Researcher: The target is small ribosomal subunit protein bS16 from Acidobacteriota: MLSIRLARNGAKKRPFYHIVVSENDRIPTGRAIEILGFVNPIATNGETVRIDGEKAKAWIAKGAQPSKTVLELFKKNAIL

The starting antibody Fv is: VH: EVQLVESGGGLIQPGGSLRLSCVVSGFTISDYFMSWIRQAPGKGLEWVSVIEFSGSTQYADSVKGRFTISRDSSQNTLYLQMNSLRAEDTAVYYCAREGFGDWAWGQGTLVTVSS VL: DIQMTQSPSPLSASVGDRVTITCQASQDIDDYLNWYQQKPGKAPKLLIHDASSLQAGVPSRFSGSGSGTDFTFTISSLQPEDIATYYCQQMDDYPLTFGGGTKVEIK

Backbone model:
Amino acid sequence: MLSIRLARNGAKKRPFYHIVVSENDRIPTGRAIEILGFVNPIATNGETVRIDGEKAKAWIAKGAQPSKTVLELFKKNAIL
Amino acid sequence: EVQLVESGGGLIQPGGSLRLSCVVSGFTISDYFMSWIRQAPGKGLEWVSVIEFSGSTQYADSVKGRFTISRDSSQNTLYLQMNSLRAEDTAVYYCAREGFGDWAWGQGTLVTVSS
Amino acid sequence: DIQMTQSPSPLSASVGDRVTITCQASQDIDDYLNWYQQKPGKAPKLLIHDASSLQAGVPSRFSGSGSGTDFTFTISSLQPEDIATYYCQQMDDYPLTFGGGTKVEIK
């Protein structure tokens, strides 16, 4: 089952997330098939969110299912 | 496949300088937090420095003011500039891509600081 | 800085034994803890992240548990290939400190 989810990077107190396409959302650290963008909640002088909208839509069309959090993020950023 | 290859280690006298390099492949270096970790011969692992996604840097207190981490995205290379070297800096230095369950490590390069 | 106290160091056990290694953090780190295996002359290999989440391809005899300040790493049935030094690392805040390591040997 293909999913789109946030993959945490950095430390708890220095958070950073990749938006990833992966094969099984129950194995959150499995190798990503593709990175669609990022969420940087502590950004000071740069983008807090970047999403490759065309790739995201293409993967959804192939049956990839966004997690609840990713779905909300895509709606807020006019991807869906 | 993900690869990290360190170089630039060697024998240096106290007070000297060395620059370590880490060439990465299989990912874009600027998309990740990148770090240096060291291990003195026969001792445990010690975290040394990180360069975050944004370019922000942090250092262990033991190296602060003497070491500088940097990256060159066009060369896909991480650097550690080591100045004012001391005997206690003698270690194998590992380049690592930080990840939450996705850490990747190089093979290490040996730095020996001795008279 | 968050101090990580790891025990025992060292540890001898027989093939088939249950091996238990502990780490204690100097402050609450939730479940932000990694476990590594390091064989001589090699870089560390990540086995477990988030205290209990097993890396893909890591044998199921390895497990981790705990949260807050007290963490446990277990090998349910020690195998000859498990001879290595094991390290914990906290992922709560920089510097990302490691425990002192536990060398596991077959007696």
């Amino acid at each position: 089952m293909l999913s789109i989810r946030l993959a945490r990077n950095g430390a708890k107190k220095r958070p950073f997330y990749h938006i990833v396409v992966s094969e099984n959302d129950r194995i959150p650290t499995g190798r990503a098939i593709e990175i669609l963008g990022f969420v940087n909640p502590i950004a000071t002088n740069g983008e807090t969110v970047r999403i490759d909208g065309e790739k995201a839509k293409a993967w959804i069309a192939k049956g990839a299912q966004p997690s609840k959090t990713v779905l909300e993020l895509f709606k807020k950023n006019a991807i869906l | 496949e993900v690869q990290l290859v360190e170089s630039g280690g060697g024998l240096i006298q106290p007070g000297g300088s060395l620059r370590l390099s880490c060439v990465v492949s299989g990912f874009t270096i600027s998309d990740y937090f990148m770090s240096w970790i060291r291990q003195a011969p026969g001792k445990g692992l010690e975290w040394v420095s990180v360069i975050e996604f944004s370019g922000s840097t942090q250092y262990a207190d033991s190296v602060k003011g003497r070491f500088t981490i940097s990256r060159d995205s066009s060369q896909n290379t991480l650097y550690l500039q080591m100045n004012s070297l001391r005997a206690e800096d003698t270690a194998v230095y590992y380049c690592a891509r930080e990840g939450f369950g996705d850490w990747a490590w190089g093979q290490g390069t040996l730095v020996t600081v001795s008279s | 800085d968050i101090q990580m106290t790891q025990s025992p160091s060292p540890l001898s056990a027989s093939v088939g034994d249950r091996v238990t290694i502990t780490c204690q953090a100097s402050q609450d780190i939730d479940d932000y803890l990694n476990w590594y295996q390091q064989k001589p002359g090699k870089a560390p290999k990540l086995l477990i992240h988030d205290a209990s989440s097993l890396q893909a391809g890591v044998p199921s005899r390895f497990s981790g548990s705990g949260s807050g300040t007290d963490f446990t790493f277990t090998i349910s049935s020690l195998q000859p290939e498990d001879i290595a030094t094991y390290y914990c690392q906290q992922m709560d805040d920089y510097p990302l400190t490691f425990g002192g390591g536990t060398k596991v040997e077959i007696k």

Where do they meet?

Modeller: At a basic target loop carrying R8, K12, K13 and R14, and at strand residues F16, H18 and F38. Every structure and outcome here is computed, with nothing measured. Numbering is sequential along each chain. Binder residues are marked heavy or light, and the rest are the target's. Each variant is made from the template, the best design so far, and compared with it.

Researcher: Heavy S54 has no steady contact, heavy Q58 grazes R14, and heavy F100 lies against R8 with a backbone hydrogen bond. Assume heavy S54D, Q58Y and F100V are introduced. Is binding predicted to drop?

Modeller: No, it's predicted to rise, and this becomes the template. Heavy Y58 stacks against and hydrogen-bonds to R14, heavy D54 brushes N40, and heavy V100 meets R8 and N9 without the backbone bond. A firmer hold on R14 may help, though no mutation is isolated.

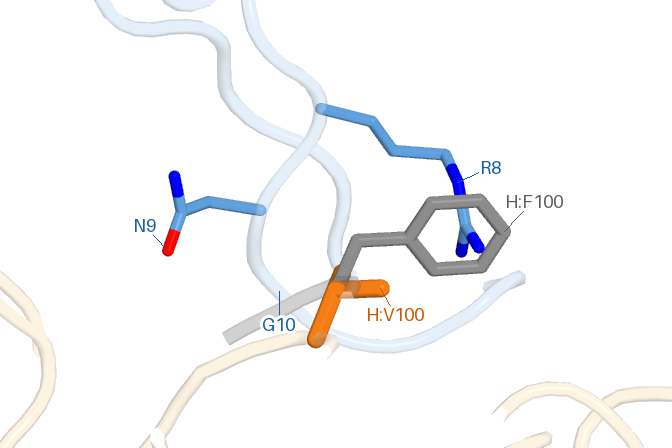
Heavy F100V beside target R8, N9 and G10, with the old side chain gray, the new orange and the target blue. Dashes in these pictures mark polar contacts in a single prediction; some don't hold up in repeat predictions, and the text doesn't count them.

Researcher: Heavy F33 touches G10 and F16, light D50 salt-bridges R8, and light D93 touches K13. Any penalty from heavy F33W with light D50Y and D93I?

Modeller: Yes, a large predicted penalty, with no reliable pose. Removing two acids facing a basic loop is a plausible cause.

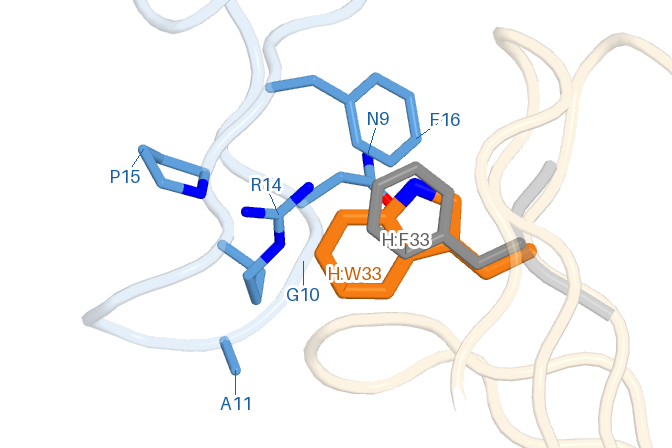
Heavy F33W, overlaid on the earlier pose, near target G10, R14 and F16.

Researcher: Heavy Y32 contacts H18 and I35, heavy E52 salt-bridges R14, and light framework H49 touches T29. Do heavy Y32L and E52W with light H49A make a weaker binder?

Modeller: Yes, much weaker in the prediction, and the pose shifts. Heavy W52 lies against R14, F16 and I42, heavy L32 hardly reaches its partners, and light A49 loses contact. R14 loses its salt bridge and its hydrogen bond to heavy Y58, which added bulk apparently cannot replace.

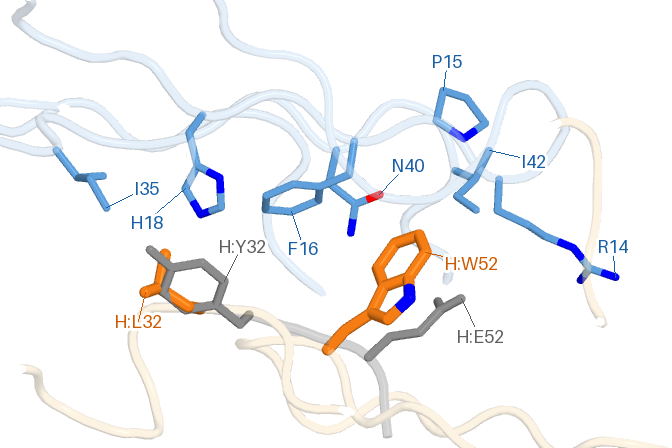
Heavy E52W and Y32L near target R14, F16, H18, I35 and I42.

Researcher: Light D30 pairs with K12, light D50 with R8, and light Y94 rests on R14. What are light D30Q, D50Y and Y94Q likely to do to binding?

Modeller: Likely diminish it greatly, as no dependable pose emerges. Neutral replacements cannot form those two salt bridges, which may explain it.

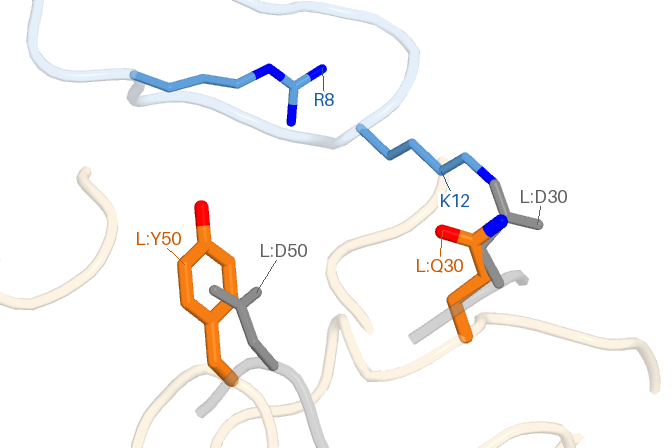
Light D30Q and D50Y near target R8 and K12.

Researcher: Heavy Y58 holds R14. Light M91 and D92 bond to the backbone of K12, and light D92 also bonds to and salt-bridges K13. Assume heavy Y58Q with light M91K and D92Y. Is a drop predicted?

Modeller: Yes, a steep one, with placement uncertain. Adding a lysine and removing an acid beside target lysines probably works against the charge match.

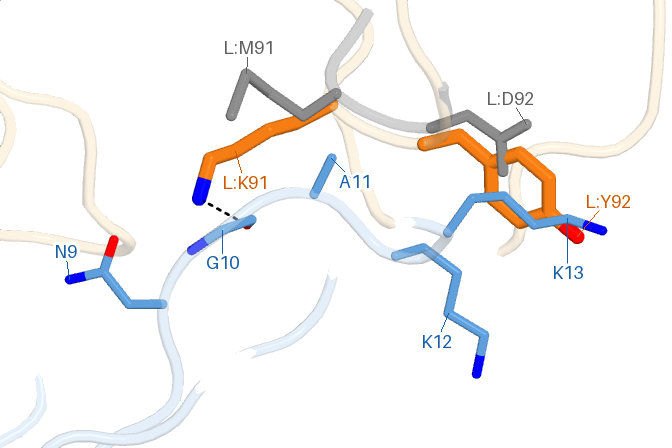
Light D92Y and M91K near target A11, K12 and K13.

Researcher: Heavy D54 skims N40, heavy Y58 holds R14, and light D92 grips K12 and K13. Any penalty from heavy D54I and Y58H with light D92E?

Modeller: Yes, a severe predicted one, without a settled pose. Glutamate keeps the charge, so its extra length or either heavy mutation could be responsible.

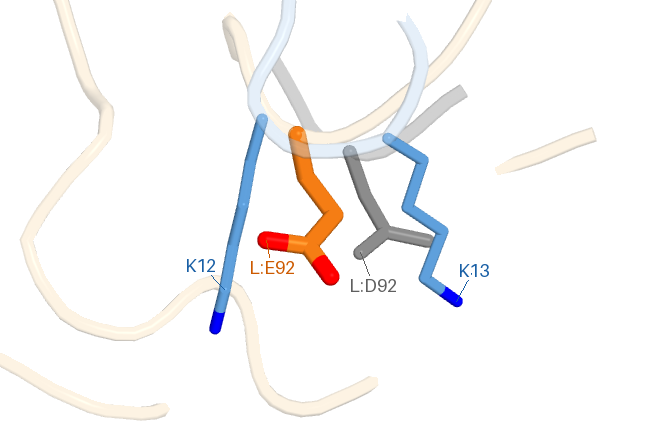
Light D92E near target K12 and K13.

Researcher: Heavy E52 and light Y94 contact R14, and light D93 contacts K13. Do heavy E52N with light D93R and Y94N weaken the binder?

Modeller: Yes, it's predicted to be far weaker, with no trustworthy pose. R14 loses its acidic partner, and the new arginine may repel K13.

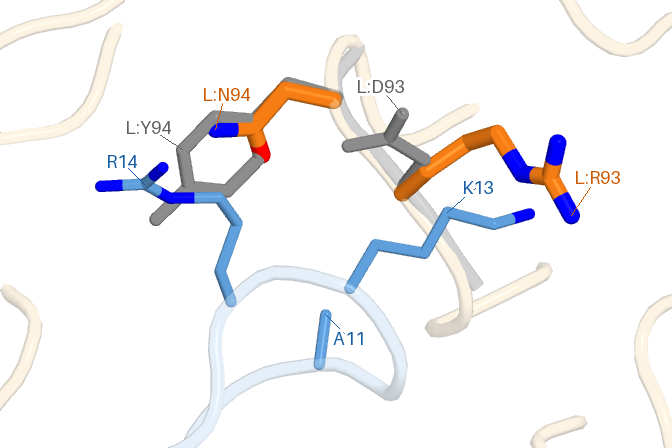
Light D93R and Y94N, overlaid on the earlier pose, near target K13 and R14.

Researcher: Heavy Y32 touches H18 and I35, light M91 bonds to K12's backbone, and light Y94 touches R14. What are heavy Y32M with light M91F and Y94E likely to do?

Modeller: Likely cut binding sharply, and the pose is unresolved. Phenylalanine might crowd the target loop, but the contacts offer no clear explanation.

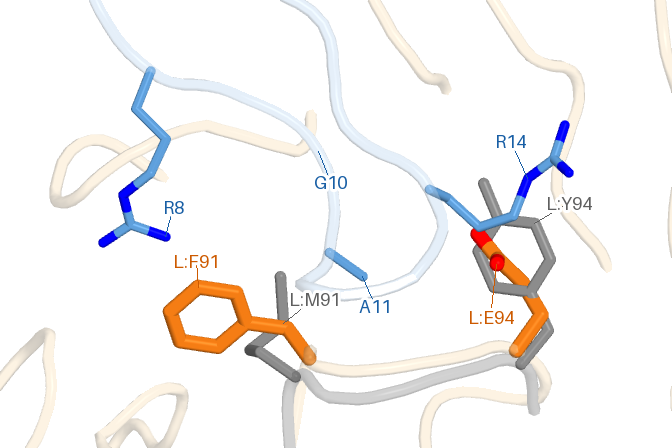
Light M91F and Y94E, overlaid on the earlier pose, near target R8, A11 and R14.

Researcher: Assume heavy Y32S and E52G with light D93G, replacing side chains that meet H18 and I35, R14, and K13 respectively. Is binding predicted to fall?

Modeller: Yes, a long way, with no convincing pose. Such small residues presumably give up both packing and charge attraction.

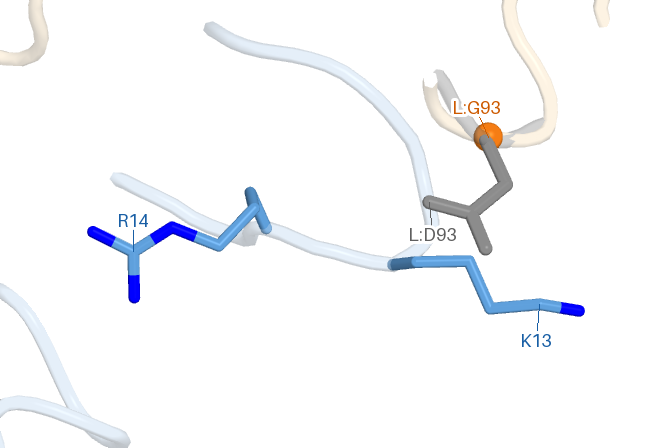
Light D93G near target K13 and R14.

Researcher: Heavy F33 meets G10 and F16, light D50 meets R8, and light D93 meets K13. Any penalty from heavy F33M with light D50Y and D93Y?

Modeller: Yes, a large one is predicted, again without a firm pose. All three variants containing light D50Y fare badly, suggesting the R8 salt bridge matters, though each carries other mutations.

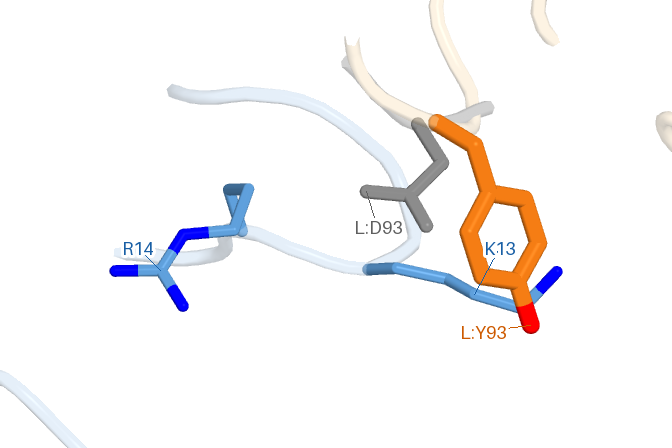
Light D93Y, overlaid on the earlier pose, near target K13 and R14.

Researcher: Heavy F53 sits against F16, F38 and N40. Does heavy F53V make a weaker binder?

Modeller: No, a stronger one by prediction, and it becomes the template. Valine still reaches F16 and F38. Light M91 gains contact with A11, while heavy F33 leaves G10. A smaller side chain may seat more easily against the two target rings.

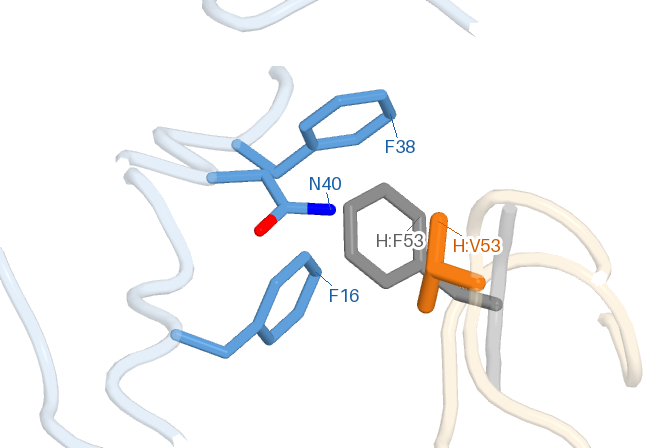
Heavy F53V near target F16, F38 and N40.

Researcher: Light D31 has no lasting target contact. What's light D31N likely to do?

Modeller: Likely nothing, so the template stays. Asparagine makes no steady contact either, so this acid seems dispensable.

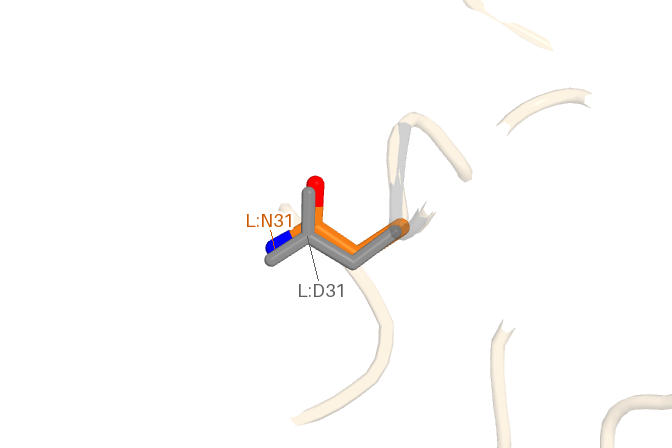
Light D31N, with no target residue close enough to draw.

Researcher: Heavy G101 grazes T29, light D31 is free, and light M91 touches A11 and bonds to K12. Assume heavy G101S with light D31N and M91G. Is a drop predicted?

Modeller: No, binding is predicted to stay about level. Heavy S101 and light N31 make no steady contact. Light G91 loses A11 but keeps the K12 bond, which needs only backbone atoms.

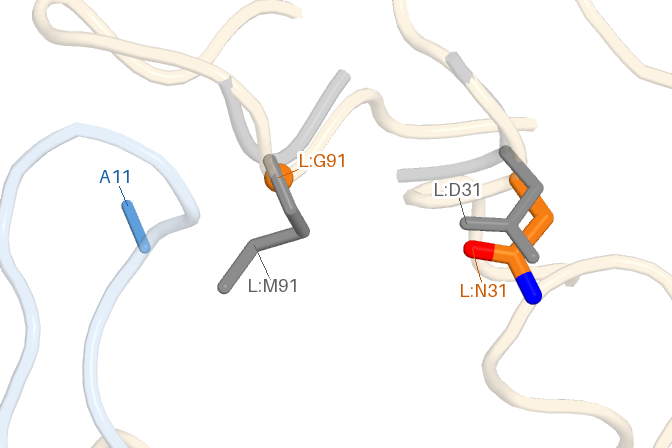
Light M91G and D31N, with target A11.

Researcher: Heavy Y32 lies against H18 and I35. Any penalty from heavy Y32F?

Modeller: None predicted, and no bonus either. Phenylalanine keeps both contacts, so the hydroxyl appears unnecessary.

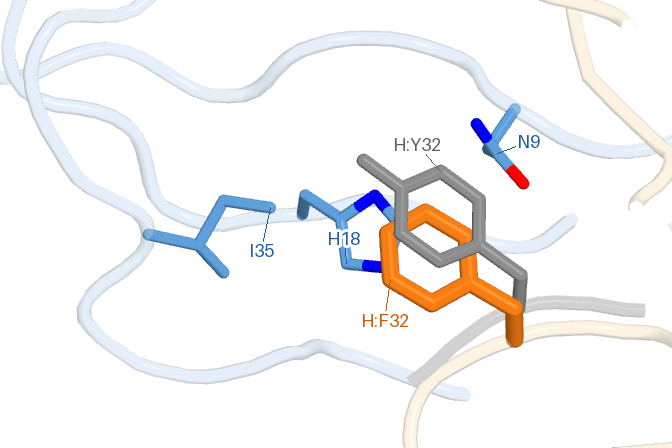
Heavy Y32F near target N9, H18 and I35.

Researcher: Heavy D31 hydrogen-bonds to H18 through backbone, heavy Y32 touches H18 and I35, and light Y94 touches R14. Do heavy D31Q and Y32N with light Y94Q weaken the binder?

Modeller: No, predicted binding is about unchanged. Heavy Q31 keeps the bond and adds F38, heavy N32 only brushes H18, and light Q94 still meets R14. Neither tyrosine looks essential, although gains could mask losses.

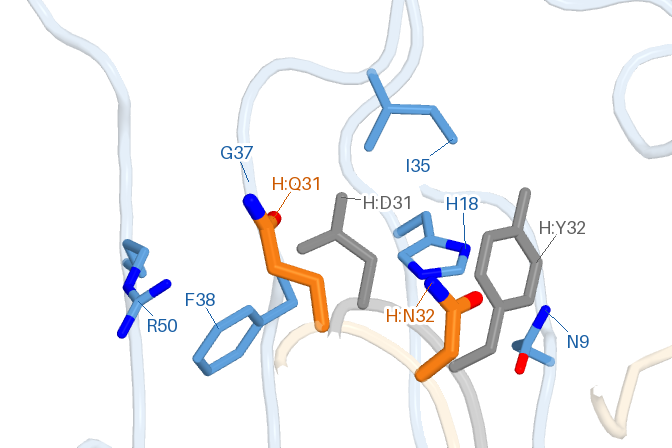
Heavy D31Q and Y32N near target H18, I35 and F38.

Researcher: Heavy Y32 meets H18 and I35, heavy D54 now hydrogen-bonds to T44's backbone, and heavy Y58 holds R14. What are heavy Y32F, D54T and Y58N likely to do?

Modeller: Likely diminish binding. Heavy F32 keeps its contacts, but heavy T54 only skims N40 and heavy N58 lets go of R14. Since heavy Y32F alone is neutral, the other two are the probable cause.

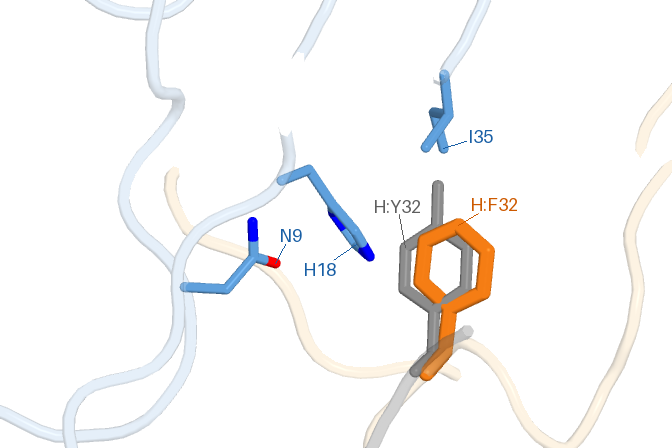
Heavy Y32F near target N9, H18 and I35.

Researcher: Heavy F33 touches F16, heavy V53 touches F16 and F38, and heavy G101 grazes T29. Assume heavy F33H, V53N and G101S. Is binding predicted to drop?

Modeller: No, it's predicted to rise, making this the template. Heavy H33 keeps F16, and heavy S101 has no steady contact. Heavy N53 keeps both rings and adds a hydrogen bond to N40, a plausible contributor that isn't isolated.

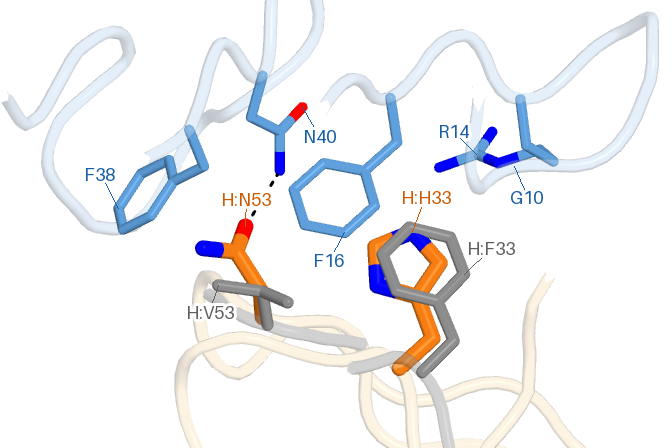
Heavy V53N and F33H near target F16, F38 and N40.

Researcher: Which design comes out best overall?

Modeller: That one, with heavy F33H, F53N, S54D, Q58Y, F100V and G101S relative to the start. It has a confident modelled interface and far better predicted binding: VH: EVQLVESGGGLIQPGGSLRLSCVVSGFTISDYHMSWIRQAPGKGLEWVSVIENDGSTYYADSVKGRFTISRDSSQNTLYLQMNSLRAEDTAVYYCAREGVSDWAWGQGTLVTVSS VL: DIQMTQSPSPLSASVGDRVTITCQASQDIDDYLNWYQQKPGKAPKLLIHDASSLQAGVPSRFSGSGSGTDFTFTISSLQPEDIATYYCQQMDDYPLTFGGGTKVEIK

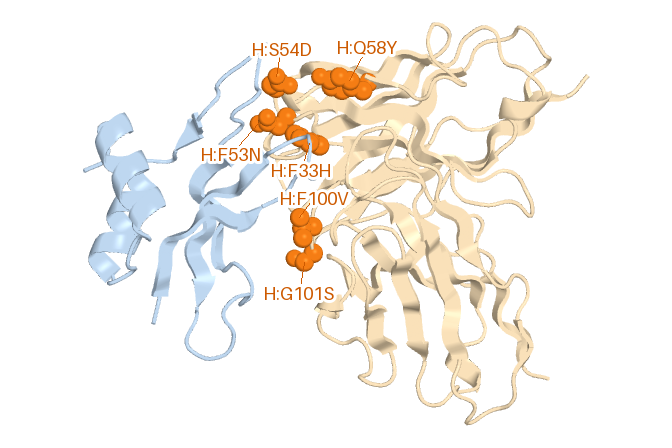
The final complex, with the target pale blue, the binder pale orange and changed side chains as orange spheres.

Researcher: So what does this target want?

Modeller: The predictions favor acids facing its basic loop: light D50 for R8, light D30 for K12, light D92 for K13 and heavy E52 for R14, with heavy Y58 also holding R14. Light 91 and 92 supply backbone bonds to that loop.

They also favor a modest ring at heavy 33 against F16, a compact residue at heavy 53 against F16 and F38, and heavy D54 bonding to the backbone of T44 and N45. Light 31 and heavy 32 tolerate some change.

Avoid stripping the paired acids, or adding positive charge or bulk at light 91 to 93. Those warnings come from combined mutations, so each position's share is uncertain.